Target, probable Fe(2+)-trafficking protein: MSRTVFCHYQQSDAEGLDFVPYPGELGQRIFAHIGKTAWQAWLAHQTMLINENRLSPRDPKHRAFLETELQKFLFERNADKPDGYVAPLGEE

Starting nanobody, numbered sequentially along the chain: QWQLVESGGGLVQAGGSLRLSCTASGFTLSNYNMGWYRQTAGNEREWVAFIDVYGETSYADSVKGRFTISRDNAKNTVYLQMNSLKPEDTAVYYCAAGRWLGLRQLVYWGQGTPVTVSS

The two are predicted to dock like this:
């Protein structure tokens, strides 16, 4: 059955992931604190980063860059924002 | 047909060791992140160990230093070596394979192999 987590990205309860998505302590943190929808948003963002920067997932330096961006995106992006915040550009 | 089959479970005395195996048929494990999970009656399934496609691993705090996950892509198999077993490790152990296809997560589960650790 589905899990519920308090998603730090959404700042609300959300359906959690069914499977640990990433290695190490960061993976444990994501599994505990990030909802499925938020993870999917990260995957879309990661694809954009890979394409714009011509990254190779096989390159350890590129994976380290993506890991830093992952932490920023999921845990640092909305730390101080109210629930339901919408950026003005998203309404165009 | 797609299958993950766990084996190697059983009854073992506390302090003992078991090696669980998880073999895939119908697909190639090398493209999947792999995990072991366990479940006791009346409780939610608990994550135990993770190994990604590059071989990087992580473990739940309760098993660190005692359990080791490994993969052998040539045999299409993932292992969980369980050492210094405790009665608290008694559970049904499940192997899982996961990957993302775009934004959709694919997760496949085995049927489980029971492990009983007696005091």
């Amino acid at each position: 059955m589905s899990r519920t987590v308090f998603c730090h990205y959404q700042q609300s309860d959300a359906e959690g992931l069914d499977f640990v998505p990433y290695p190490g302590e960061l993976g444990q943190r994501i599994f505990a604190h990030i909802g499925k929808t938020a993870w999917q948003a990260w995957l879309a963002h990661q694809t954009m980063l890979i394409n714009e920067n011509r990254l190779s997932p096989r390159d350890p330096k590129h994976r380290a860059f993506l890991e830093t961006e992952l932490q920023k995106f999921l845990f640092e992006r909305n730390a101080d924002k109210p629930d339901g915040y919408v950026a003005p550009l998203g309404e165009e | 047909q797609w299958q993950l089959v766990e084996s190697g479970g059983g009854l073992v005395q506390a302090g003992g060791s078991l090696r669980l195996s998880c073999t895939a048929s119908g697909f190639t494990l090398s493209n999947y992140n792999m995990g072991w999970y366990r479940q006791t009656a009346g409780n939610e399934r608990e994550w135990v160990a993770f190994i990604d496609v590059y071989g990087e691993t992580s473990y739940a705090d309760s098993v660190k230093g005692r359990f080791t996950i490994s993969r052998d892509n040539a045999k299409n198999t993932v292992y969980l070596q369980m050492n210094s077993l405790k009665p608290e490790d008694t559970a049904v152990y499940y192997c899982a394979a996961g990957r993302w296809l775009g934004l959709r997560q694919l997760v496949y589960w085995g049927q489980g192999t029971p492990v009983t650790v007696s005091s």

Every structure and every effect on binding described here is predicted by computation rather than measured.

## Design 1: Q105K

Q105K, in CDR3 of the nanobody, is predicted to bind worse than the starting sequence. The mutation replaces a neutral amide with a positive charge. Neither sequence has a reliably modelled position on the target, so contacts cannot explain the difference. The starting sequence remains the parent sequence, the best so far and the one on which the next design is built.

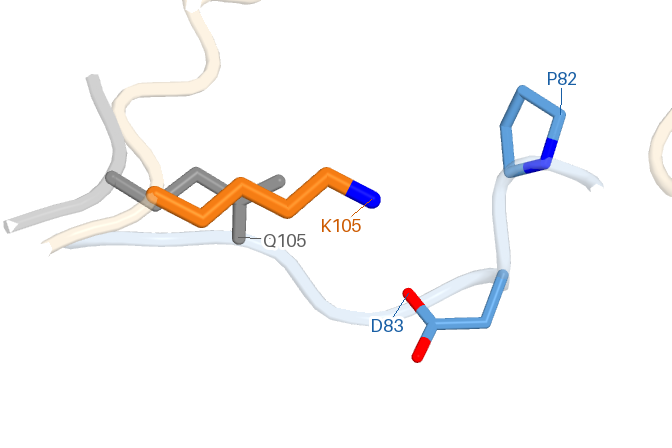
Q105K near target P82 and D83, with the parent superposed on the new pose, the old side chain in gray, the new one in orange and target residues in blue. Throughout, dashed lines are the polar contacts of just the one model drawn; some don't hold up in repeat predictions, and the text doesn't count them.

## Design 2: F50R and L103I

The design combining F50R in CDR2 with L103I in CDR3 is predicted to bind worse. An aromatic ring gives way to a charged side chain, and a leucine to its beta-branched isomer. Placement on the target is uncertain before and after, and the two effects cannot be separated. Neither mutation is kept.

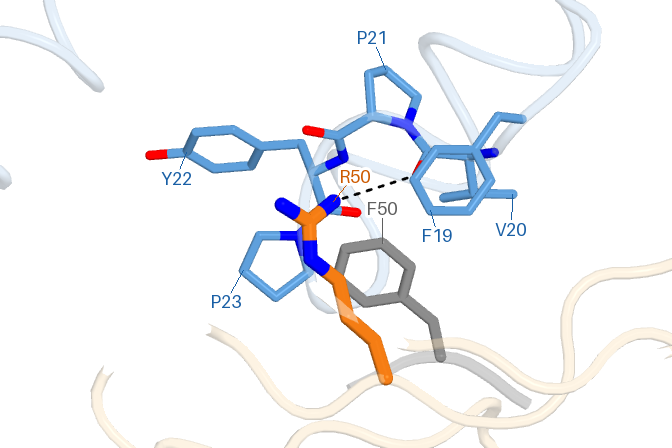
F50R with target F19, V20, P21, Y22 and P23.

## Design 3: G35Y, D52G and A97M

With G35Y in CDR1, D52G in CDR2 and A97M in CDR3, the nanobody is predicted to bind worse. Positions 35 and 97 gain considerable bulk, while position 52 loses an acidic side chain. There is no dependable model of the complex to show which change matters, and the parent sequence stands.

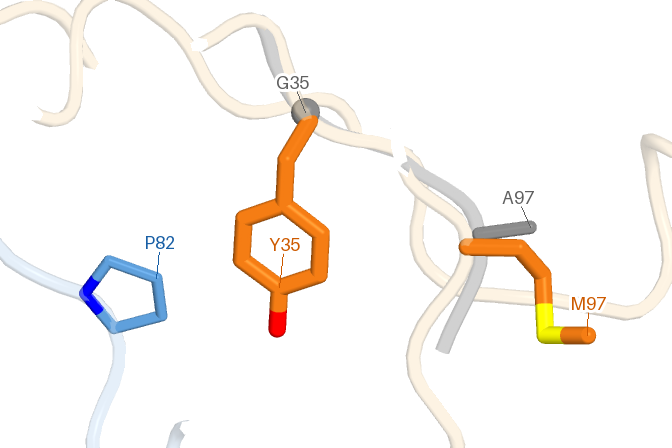
G35Y and A97M with target P82, the parent superposed on the new pose.

## Design 4: E56I and W100F

E56I in CDR2 and W100F in CDR3 give a design that is predicted to bind worse. The first exchanges a negative charge for a hydrophobic group, and the second shrinks an aromatic side chain. The binding mode is still unresolved, leaving the cause open. Both are discarded.

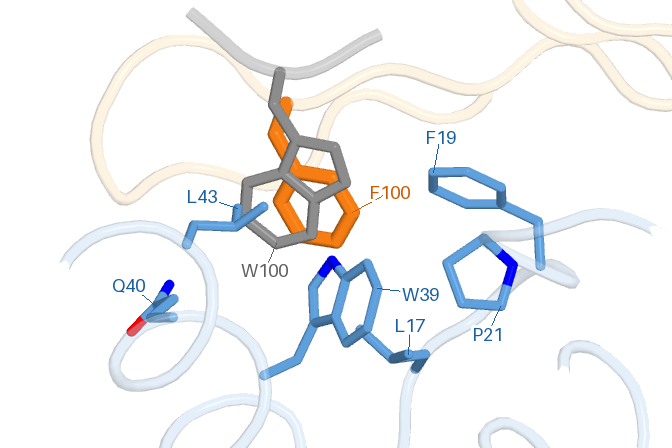
W100F among target L17, F19, P21, W39, Q40 and L43.

## Design 5: S58K and Y59F

A design carrying the adjacent CDR2 mutations S58K and Y59F is predicted to bind worse. A long, positively charged side chain replaces the serine, and the tyrosine loses its hydroxyl. No trustworthy contacts are available for either version, and the parent sequence is unchanged.

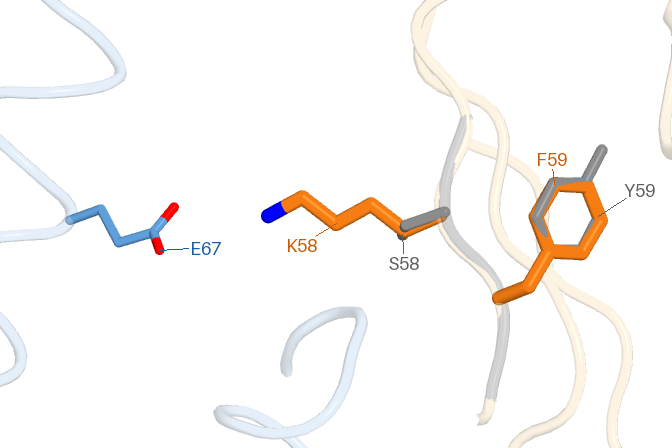
S58K and Y59F with target E67, the parent overlaid on the new pose.

## Design 6: F50L, S58T and G98R

When F50L and S58T in CDR2 are combined with G98R in CDR3, the nanobody is predicted to bind worse. The mutations remove a ring, add a methyl group and put a large cation in place of glycine. The complex remains too uncertain to assign the loss to any of them, and none is retained.

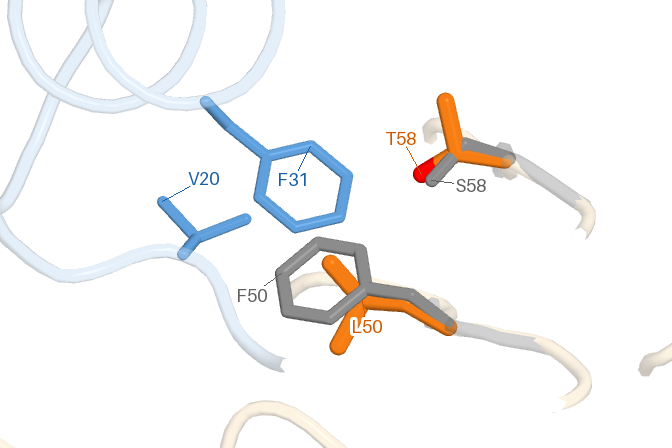
F50L and S58T with target V20 and F31, the parent overlaid on the new pose.

## Design 7: S58G, L103S and V107L

The design with S58G in CDR2 and L103S and V107L in CDR3 is predicted to bind better, and it becomes the parent sequence. For the first time, the nanobody takes a well-defined position on the target. Binder L107 rests against target F19, a suitable pairing of aliphatic and aromatic side chains. Binder S103 lies against Q40, in a target helix, and hydrogen-bonds to it through the binder backbone, while binder G58 only grazes target G24.

Leucine may reach F19 more easily than valine, and a small polar residue may fit beside Q40 better than leucine. These are inferences, since the earlier contacts are unknown and the mutations arrive together.

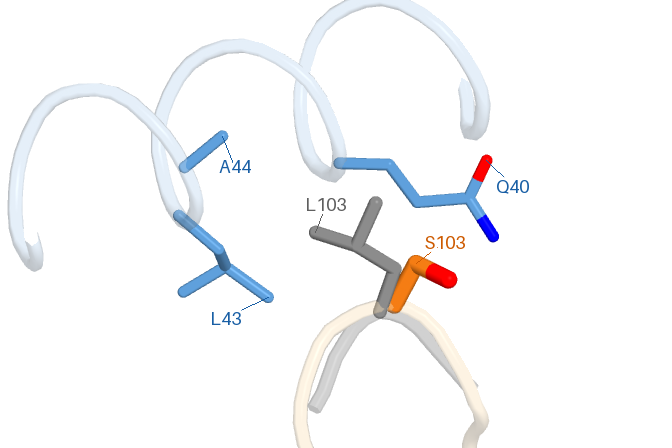
L103S beside target Q40, L43 and A44.

## Design 8: N33L and Y54Q

With N33L in CDR1 and Y54Q in CDR2, the design is predicted to bind far worse than the new parent sequence and is dropped. In the parent, binder N33 contacts target F19, and binder Y54 lies against target P57, R58 and R63. After the mutations, the nanobody can no longer be placed reliably. A tyrosine ring offers proline and arginine a broad, flat surface that glutamine probably cannot replace, although the altered shape and polarity at position 33 could also be responsible.

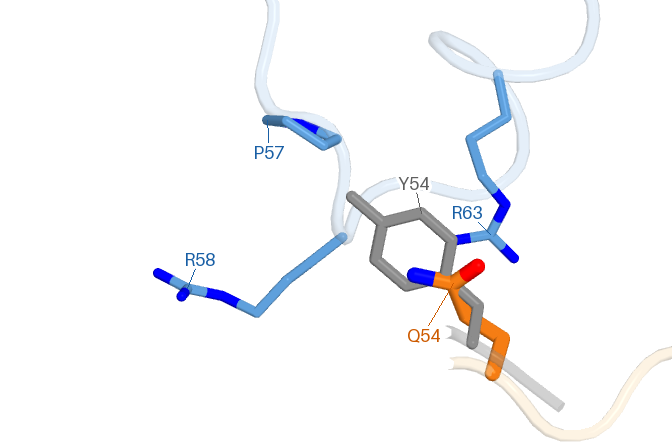
Y54Q with target P57, R58 and R63.

## Design 9: W100Y

The single CDR3 mutant W100Y is predicted to bind worse. Binder W100 sits against target L17, W39, Q40 and L43, a largely hydrophobic patch where a loop meets a helix. With tyrosine, the binding mode becomes uncertain. The larger indole probably covers this patch better than a smaller ring with a polar hydroxyl, so aromatic character alone appears insufficient. The parent sequence keeps W100.

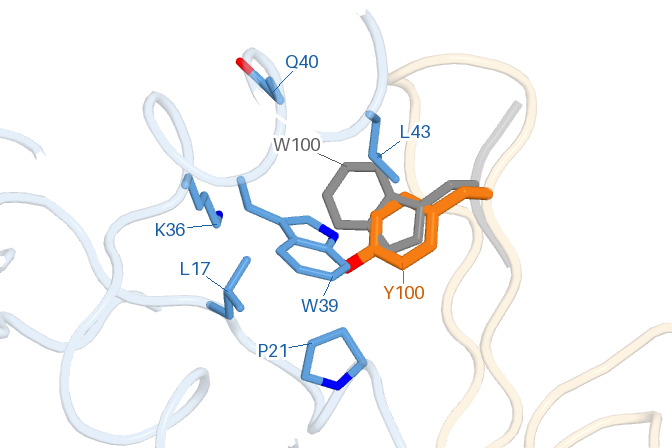
W100Y among target L17, P21, K36, W39, Q40 and L43.

## Design 10: N33I, A96F and Q105M

N33I in CDR1, together with A96F and Q105M in CDR3, yields a design predicted to bind far worse. In the parent sequence, binder N33 and A96 both pack against target F19, and binder Q105 brushes target D18 and F19. The mutant has no well-defined interface. A phenyl ring in place of the methyl at position 96 may crowd out F19, but that mutation is not tested alone. None of the three is carried forward.

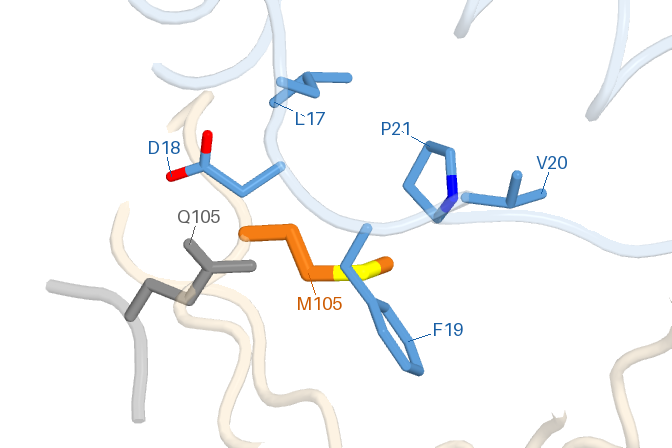
Q105M with target L17, D18, F19, V20 and P21, the mutant superposed on the parent's pose.

## Design 11: A97I

With only A97I in CDR3, the nanobody is predicted to bind far worse. Binder A97 makes just marginal contact with target F19, yet isoleucine here leaves the complex without a reliable pose. Loss of so light a contact hardly explains the size of the effect. The bulky, beta-branched side chain may instead disturb the base of CDR3 and the neighbours that hold F19. Alanine stays.

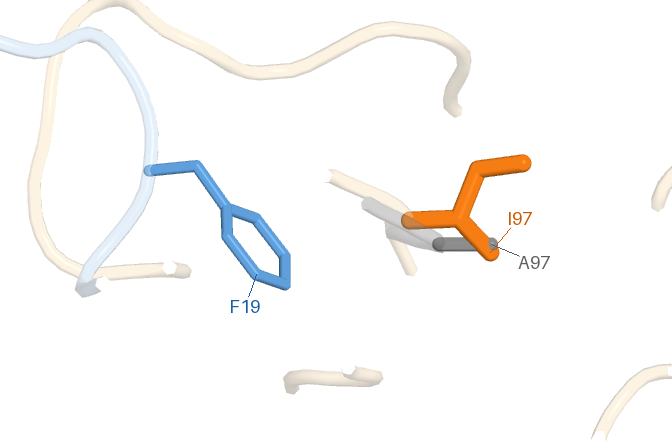
A97I and target F19, the mutant superposed on the parent's pose.

## Design 12: G98A

G98A, in CDR3, is predicted to bind far better. Glycine at this position scarcely reaches target F19, whereas alanine packs against it. The added methyl group plausibly fills a small gap beside the ring, which binder N33, A96 and L107 also contact. Alanine restricts the backbone more than glycine does, so it may also steady the loop leading to binder W100. The gain belongs to this mutation alone, and the design becomes the parent sequence.

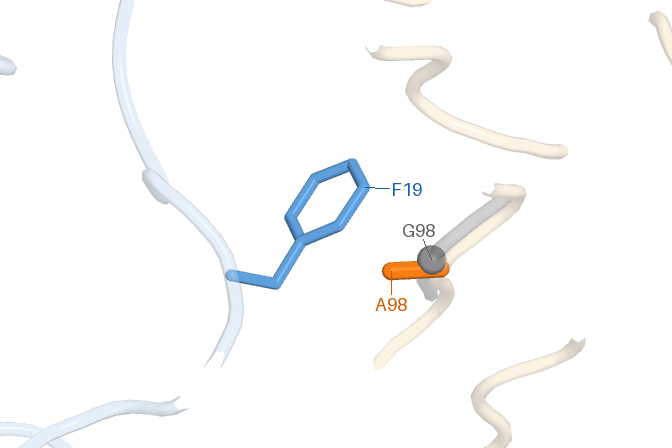
G98A next to target F19.

## Design 13: A98G, W100Y and G102K

The CDR3 combination of A98G, W100Y and G102K is predicted to bind far worse and is not kept. In the parent sequence, binder A98 meets target F19, binder W100 covers target L17, W39, Q40 and L43, and binder G102 lightly touches target L43. The mutant's position on the target is unresolved.

A98G undoes the preceding gain, and W100Y is unfavorable on its own in design 9, so both probably contribute. The effect of the lysine cannot be read separately.

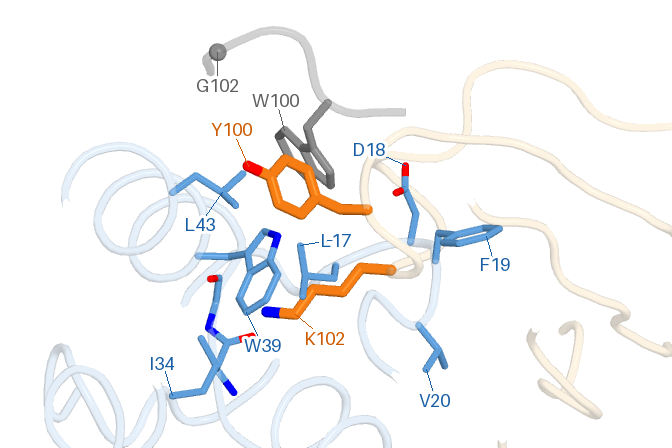
W100Y and G102K with target residues including L17, F19, W39 and L43, the mutant overlaid on the parent's pose.

## Design 14: S103T

The CDR3 mutant S103T is predicted to bind about as well as the parent sequence. In the current parent, the contact made by binder S103 is its backbone hydrogen bond to target Q40. Threonine preserves that bond, as is reasonable for a main-chain interaction, and also packs against Q40. The added contact brings no clear benefit, and the parent sequence retains serine.

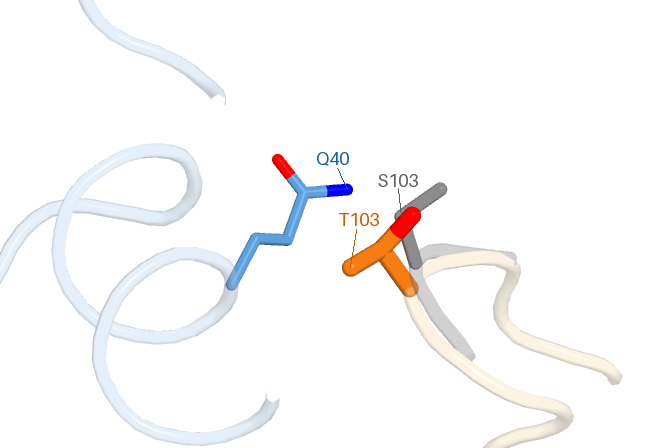
S103T next to target Q40.

## Design 15: L29F and S103T

Pairing L29F in CDR1 with S103T in CDR3 gives a design that is predicted to bind better, and both mutations enter the parent sequence. Binder T103 again keeps the backbone hydrogen bond and adds packing against target Q40. Neither leucine nor phenylalanine at binder position 29 touches the target consistently.

Because S103T alone changes little, the comparison with design 14 points to L29F, at least in the presence of T103. The contacts do not explain this gain. One possibility is that phenylalanine improves packing within the nanobody and so supports the shape of CDR1.

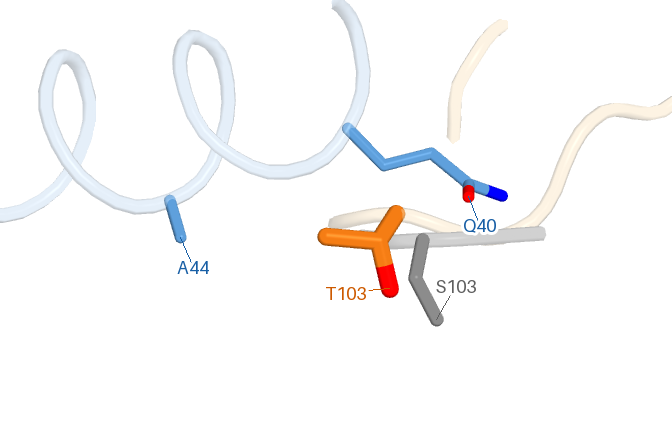
S103T with target Q40 and A44.

## Design 16: N33F, F50Y and D52I

With N33F in CDR1 and F50Y and D52I in CDR2, the nanobody is predicted to bind far worse. In the parent sequence, binder N33 contacts target F19, binder F50 lies along the target loop from F19 to P23, and binder D52 grazes target P23. No dependable pose survives the mutations. A ring at position 33 could crowd F19, and a hydroxyl at position 50 could be costly to bury against a mostly nonpolar loop, but neither effect is separated from that of D52I. The parent sequence stands.

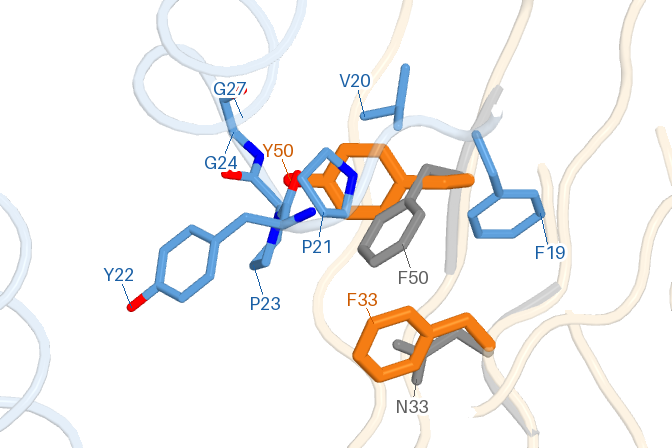
F50Y and N33F with target F19 through G24 and G27, the mutant overlaid on the parent's pose.

## Final design

The best sequence overall is design 15: QWQLVESGGGLVQAGGSLRLSCTASGFTFSNYNMGWYRQTAGNEREWVAFIDVYGETGYADSVKGRFTISRDNAKNTVYLQMNSLKPEDTAVYYCAAARWLGTRQLLYWGQGTPVTVSS

It differs from the start by L29F, S58G, G98A, L103T (by way of serine) and V107L. It is predicted to bind far better than the starting nanobody, with a confidently modelled interface.

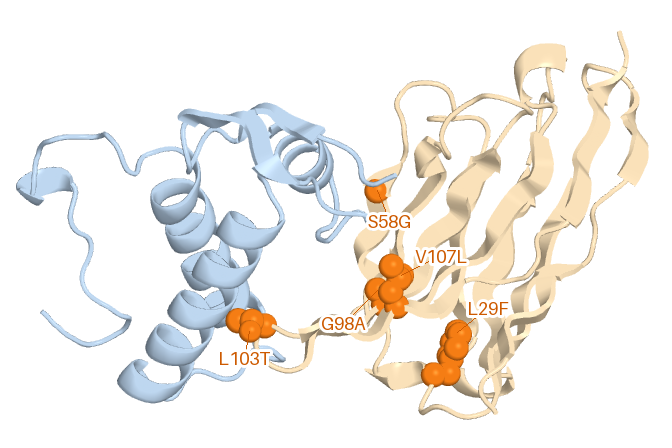
The whole final complex, with the target in pale blue, the binder in pale orange and side chains that differ from the start as orange spheres.

## What the target wants from a binder

The predictions favor a close, mostly nonpolar fit around target F19 and its loop. Binder N33, Y37, F50, A96, A98 and L107 all contact F19, and the clearest single gain comes from alanine in place of glycine at position 98. The ring of binder F50 extends this packing as far as target P23. On the target's L17, W39, Q40 and L43 patch, tryptophan is preferred to tyrosine at binder position 100, while binder Y54 supplies an aromatic face to target P57, R58 and R63. Away from the interface, phenylalanine appears favorable at binder position 29.

Polar contacts complete the modelled site. Serine or threonine at binder position 103 makes a backbone hydrogen bond to target Q40, and binder T57 pairs backbone to backbone with target G24. The nanobody framework also takes part: Y37 hydrogen-bonds to the backbone of target V20, W47 packs against target V20 and Q28, and K64 forms a salt bridge with target E25 and a hydrogen bond with target Q28. Binder D61 places a like charge near target E25, a possible liability that remains untested.

The predictions disfavor isoleucine at binder position 97 and tyrosine at 100. They also disfavor, though only in combined mutations, replacing binder F50 or Y54 and putting larger hydrophobic residues at 33 or 96. Overall, they favor keeping the large aromatic side chains and presenting small alanines at positions 96 to 98, which meet target F19 without crowding it.